# Side-chain requirements of a minibinder for a Nonomuraea DivIVA domain-containing protein

Target sequence: MRSGYDPVEVDALIGRIESTLGRGPHLLEPVTADEVRTATFRAKRGGYQETAVDFALEAFVVALEAQAKRPIRLAMAEPTGEMLREQWFEQQAARVERVAFRPGRMGTGYNEDEIDAFLDRIVATLRGTTDYPVTAKEVREAKFSTVMFKAGYLIADVDSFLAGIADVLEQRAL

Starting binder sequence: GAEELIEKYGRQIDEAFASNPSPAVRQGFYQSVRNRAEEEFREFGFSEAEQERVLRELERRAKEAKERAERAARQ

Predicted starting complex, target first:
Amino acid sequence: MRSGYDPVEVDALIGRIESTLGRGPHLLEPVTADEVRTATFRAKRGGYQETAVDFALEAFVVALEAQAKRPIRLAMAEPTGEMLREQWFEQQAARVERVAFRPGRMGTGYNEDEIDAFLDRIVATLRGTTDYPVTAKEVREAKFSTVMFKAGYLIADVDSFLAGIADVLEQRAL
Amino acid sequence: GAEELIEKYGRQIDEAFASNPSPAVRQGFYQSVRNRAEEEFREFGFSEAEQERVLRELERRAKEAKERAERAARQ
Repeated sequence: MRSGYDPVEVDALIGRIESTLGRGPHLLEPVTADEVRTATFRAKRGGYQETAVDFALEAFVVALEAQAKRPIRLAMAEPTGEMLREQWFEQQAARVERVAFRPGRMGTGYNEDEIDAFLDRIVATLRGTTDYPVTAKEVREAKFSTVMFKAGYLIADVDSFLAGIADVLEQRAL
Repeated sequence: GAEELIEKYGRQIDEAFASNPSPAVRQGFYQSVRNRAEEEFREFGFSEAEQERVLRELERRAKEAKERAERAARQ
């Protein structure tokens, strides 16, 4: 049985990373990309393969750095109705970023890359960070290819989610 | 070429998942593999079709490696 990184220590750090990225179910002490880069773990027989963890942490560092570079425009004044509306749209953008779809059956799922790219456009639209926003009409009329040799995203889950997002985009246009 | 990337990263996926790491570790590892593959696509000028083929095959291999590791852990 080969030695690897202690799963308890690895999972504890990853929990903090996920909390920092807004992905986990727990609110934990935040972590920076630099802390992740310098993290060390005890060796343990039967632990996680070191390369698996090192690569995973590499991806998390990229995500943490991307989050840190987002403009944080926290109002120094009291919240207004406009600010509550903007916070609501940011919450919707975060929901789109975090959405998970069940796998479809072979030949009956949407192409994951096409869906992910479309969701990225929706996120940018909700955040106001694109010159080419997606409209509710575009969302309702969108067509995606299906994949033959892998599951893809379950069509029913994607269609149901996008129908809700079209309603959100109508509210943003008002 | 495409075959070489699939072989290289497929072996890494198999090795990494053999220790049955947590779902978060698997997801992060696979994201790192995608990031690295995307850099190679740019460096070597892969067509969109070639890129899709590589990513499709790596995803298939990752799902198989995950299932294999989970079955072994239940034994």

The site on the target, a DivIVA domain-containing protein from Nonomuraea, comprised two helical stretches (V10 to E18 and T51 to F60), the G47–Q49 loop and the N-terminal residues R2 to G4. The 75-residue minibinder faced it with helix 1, helix 2 and the loop between them.

All structures and outcomes were computed, and none was measured experimentally. Each trial modified the reference, meaning the best design up to that point, and was compared with it. Substitutions always refer to the binder, and target residues are labelled as such.

## Helix 2 and the adjoining face of helix 1

Trial 1 introduced G28A in helix 2, where glycine had only grazed target F55, A56, A59 and F60. Predicted binding was essentially unchanged, and the starting design remained the reference. The new methyl group rested against target A56 and F60, so there appeared to be room for it, though without clear benefit.

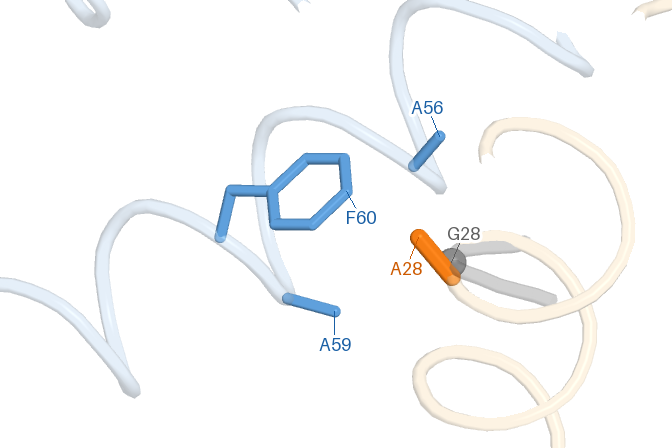
G28A beside target A56, A59 and F60, with the old residue in gray, the new one in orange and the target residues in blue. Here and below, any dashes link polar atoms that lie close in one sampled model; some don't hold up in repeat predictions, and the text doesn't count them.

Trial 2 tested V25F/S32D. Binder V25 had nestled among target I14, Y48, A52 and V53, while S32 had hydrogen-bonded to target E58 and the backbone of target F55. The variant came out far behind in the prediction and could not be placed reliably. Phenylalanine may have overfilled a valine-sized space, and aspartate may have repelled target E58.

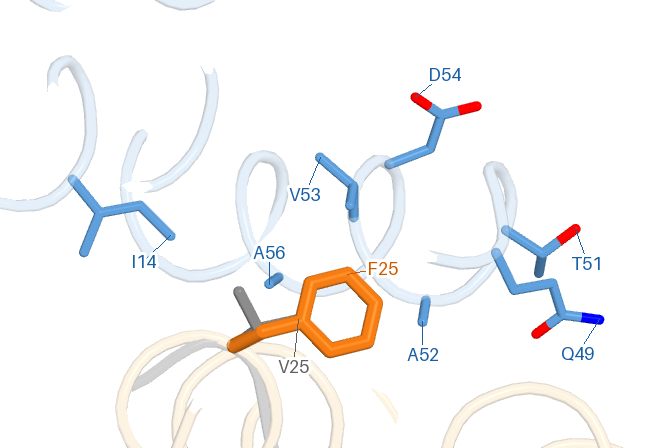
V25F laid onto the reference pose, among target residues including I14, A52 and V53.

In trial 3, F29G removed a ring that had lain against target A52 and F55. Predicted binding was weaker. Glycine scarcely reached the target, and binder A16 lost its backbone hydrogen bond to target Q49. The ring probably supplied useful nonpolar burial, and glycine may also have loosened the helix.

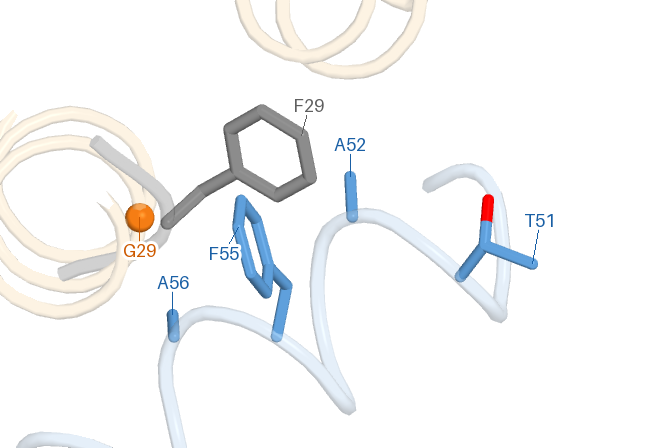
F29G with target T51, A52, F55 and A56.

Trial 4, Q12M/A24V, changed two marginal contacts: binder Q12 had brushed target F55, and binder A24 had brushed target I14, E18 and F60. The pair outperformed the starting design in silico and became the reference. Both new side chains packed against those same neighbours, suggesting better hydrophobic coverage, although their contributions were not separated.

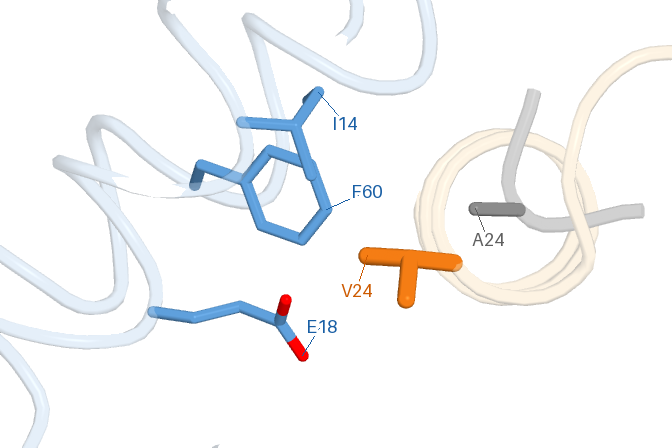
A24V with target I14, E18 and F60.

Trial 5 combined M12Q/S32A/R36K. All three original residues had touched target F55; binder S32 had also hydrogen-bonded to the target backbone at F55 and A59, and binder R36 had formed a salt bridge with target E58. Predicted binding was much weaker, with no dependable model of the complex. Since Q12 had been tolerated at the start, the missing serine hydroxyl or the shorter reach of lysine probably contributed.

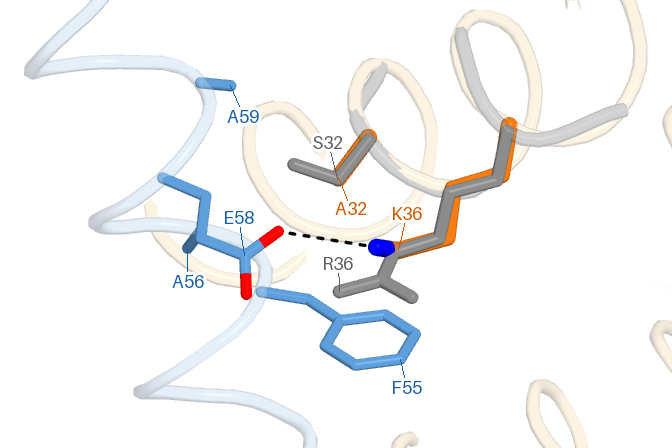
S32A and R36K with target F55, A56, E58 and A59.

## The connecting loop and its flanking helices

Trial 6 made A16L/V24A, where binder A16 had sat against target A52 and binder V24 against target I14, E18 and F60. The variant underperformed by a wide margin in silico, and its placement was uncertain. Alanine at position 24 merely restored the starting residue, which pointed to crowding by leucine as an additional cause.

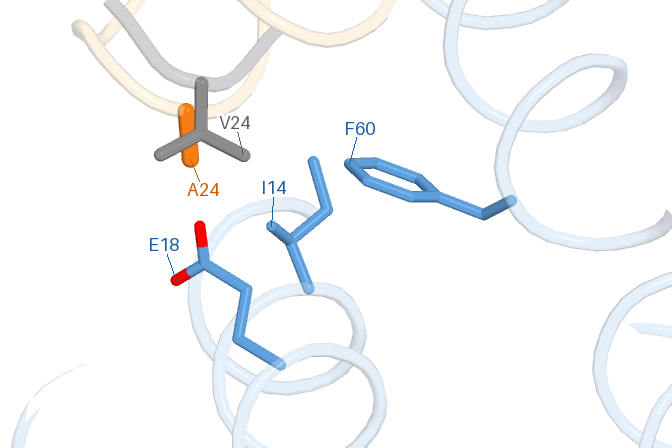
V24A with target I14, E18 and F60.

In trial 7, S22M/G28Y enlarged two lightly engaged residues, the loop serine near target D11 and Y48 and the glycine near target F55, A56, A59 and F60. These changes were expected to reduce affinity greatly. No convincing complex emerged, possibly because tyrosine could not fit between the closely opposed helices, though methionine may have shared the responsibility.

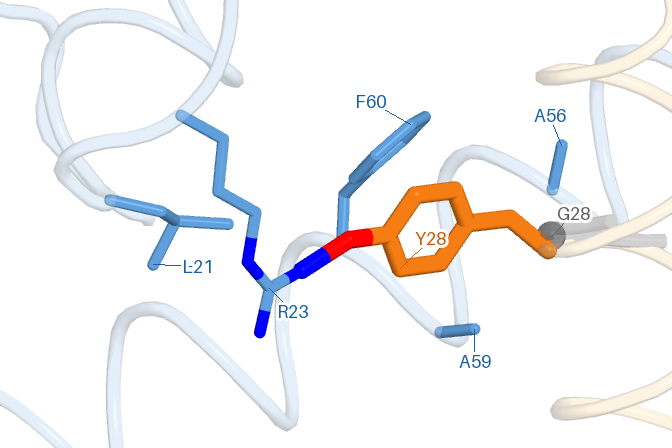
G28Y with target L21, R23, A56, A59 and F60.

Trial 8 examined F29V/S32A. The phenylalanine had covered target T51, A52 and F55, and the serine had bonded to the target backbone. Predicted binding was far weaker, leaving no trustworthy pose to inspect. Losing aromatic surface and a hydroxyl together plausibly undermined the contact around target F55.

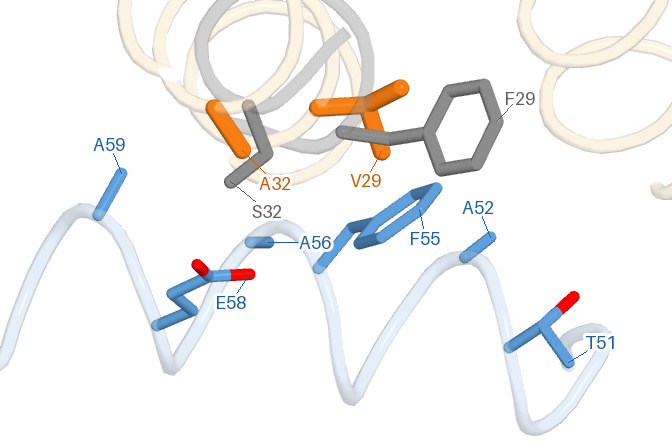
F29V and S32A with target residues including A52, F55 and A59.

Trial 9 applied E15N/V24Y/F29I. Binder E15 had hardly touched target Q49, whereas V24 had engaged target I14, E18 and F60, and F29 had engaged target T51, A52 and F55. The variant fell far behind in the prediction. Asparagine remained peripheral, tyrosine lost target F60, and isoleucine traded target T51 for A56. Binder S22 gained hydrogen bonds, so the contacts alone did not explain so large a decline.

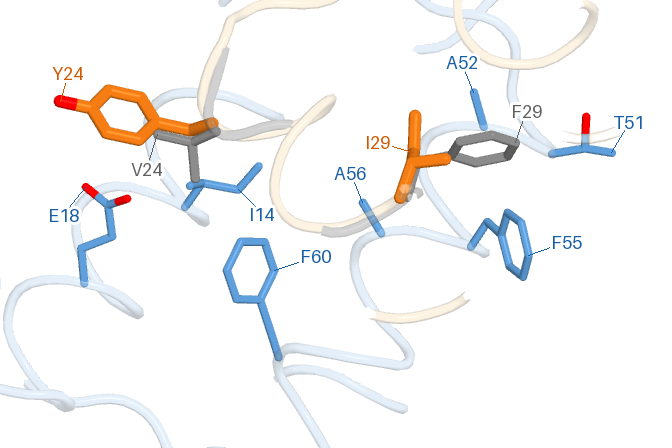
V24Y and F29I with target residues including I14, E18, A52 and F55.

Trial 10, V24Y/Q27F/S32R, replaced the valine beside target I14, a glutamine with no steady partner, and the serine bonded to the target backbone. It underperformed severely in silico and yielded no reliable arrangement. Arginine probably could not reproduce the short hydrogen bonds of serine, and tyrosine may have been too bulky, but neither was tested alone.

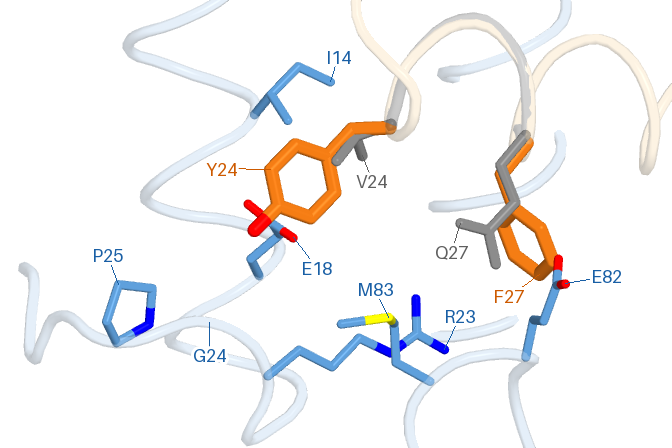
V24Y and Q27F laid onto the reference pose, near target residues including I14, E18 and R23.

Trial 11 placed N20V in the binder loop, where asparagine had made only glancing contact with target Y48. Predicted binding was stronger, and the substitution joined Q12M/A24V in the reference. Valine packed against that tyrosine, probably suiting its ring better than a polar amide had, even though some contacts lapsed elsewhere.

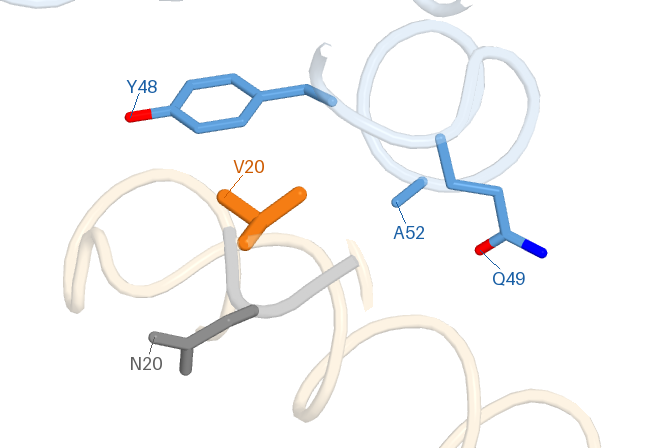
N20V with target Y48, Q49 and A52.

## The target helix around F55

Trial 12 tested G28L at the glycine skirting target F55, A56, A59 and F60. The substitution was expected to reduce affinity sharply. Leucine reached target A56, A59 and F60, but binder V24 lost target I14 and binder Q31 lost target A59. Given the tolerance for alanine, the larger side chain probably wedged the helices apart.

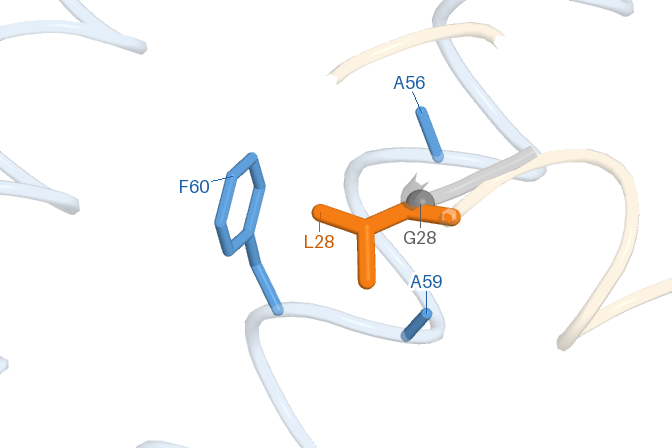
G28L with target A56, A59 and F60.

In trial 13, R36A truncated the arginine that had lain along target F55 and paired with target E58. The variant came out behind in the prediction. Alanine formed no salt bridge and scarcely met the ring, suggesting that the charge of arginine, its length or both were useful.

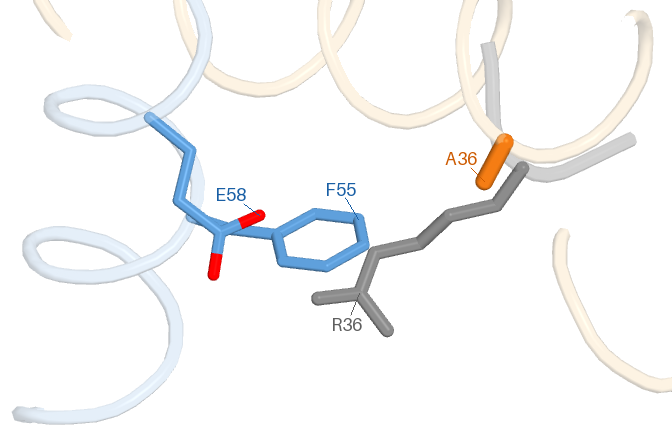
R36A with target F55 and E58.

Trial 14 introduced V24L/F29W, enlarging the valine at target I14, E18 and F60 and the phenylalanine at target A52 and F55. Predicted binding was much weaker, and the binder had no well-defined position. Both replacements were hydrophobic, so size or shape at one or both sites was the likelier problem.

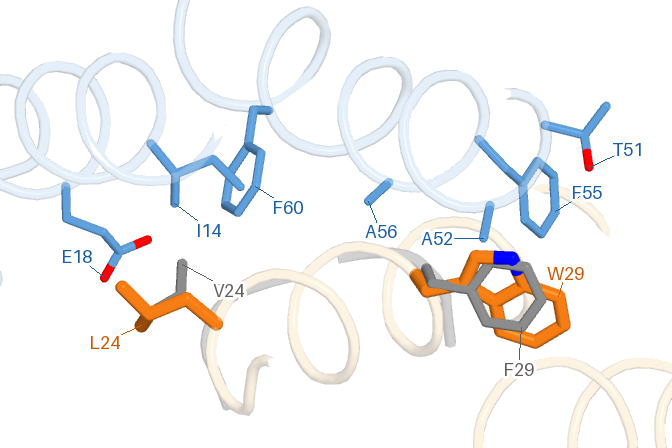
V24L and F29W with target residues including I14, A52, F55 and F60.

## The target surface around Y48

Trial 15 combined S19Q/V20T/G28A. Binder S19 had hydrogen-bonded to the backbone of target Q49, V20 had rested on target Y48, and G28 had lightly touched the target helix. The variant came out ahead in the prediction and became the reference. Glutamine extended across target R2, Y48 and Q49 and bonded to the backbones of target S3 and G47. Threonine kept target Y48, added target A52 and took over the bond to target Q49, while alanine met target A56 and F60. Because G28A alone had been neutral in the starting design, the new polar network was the likelier explanation, though it was not isolated.

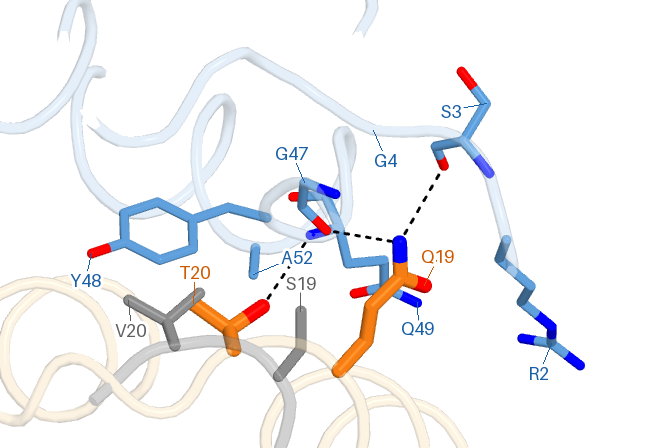
S19Q and V20T with target residues including R2, S3, G47, Y48 and Q49.

Trial 16 tested G1S/V25I. The terminal glycine had no steady partner, and the valine had contacted target Y48, A52 and V53. The pair underperformed in silico. Serine stayed clear of the target and isoleucine kept the same neighbours, but binder S22 lost its packing against target Y48. The extra carbon may have displaced the loop, although the contacts offered limited evidence.

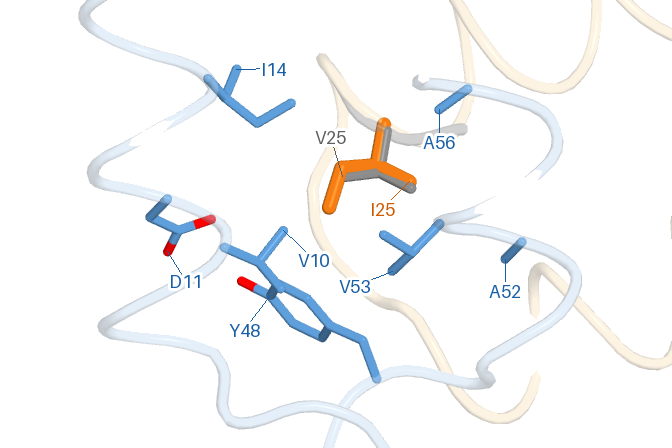
V25I with target residues including I14, Y48, A52 and V53.

## The interface as a whole

The best design came from trial 15 and carried Q12M/S19Q/N20T/A24V/G28A. Its predicted binding was far stronger than that of the starting design, and its interface was modelled with confidence.

Final binder sequence: GAEELIEKYGRMIDEAFAQTPSPVVRQAFYQSVRNRAEEEFREFGFSEAEQERVLRELERRAKEAKERAERAARQ

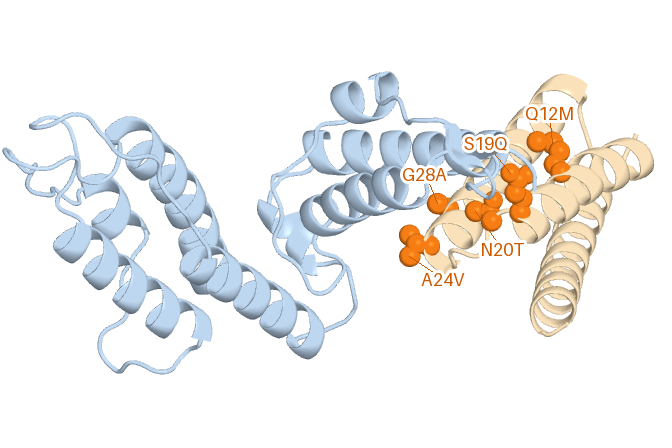
The final complex, with the target in pale blue, the binder in pale orange and the side chains that differ from the start as orange spheres.

The predictions favored a binder that surrounded target F55 with nonpolar surface from M12, F29 and V33, supported by a small hydrogen-bonding serine at position 32 and an arginine at 36 paired with target E58. Around target Y48, they favored binder Q19 and T20, which combined packing with hydrogen bonds to the target backbone. Compact valines suited binder positions 24 and 25, alanine suited 16, and glycine or alanine suited 28.

The predictions disfavored removing the ring at binder position 29 or the arginine at 36, and placing a large residue at 28. Variants that enlarged positions 16 or 29, exceeded valine at 24 or 25, or replaced S32 also fell behind, although these changes were tested only in combinations. Overall, the modelled site rewarded side chains that matched the available space more than it rewarded hydrophobic bulk.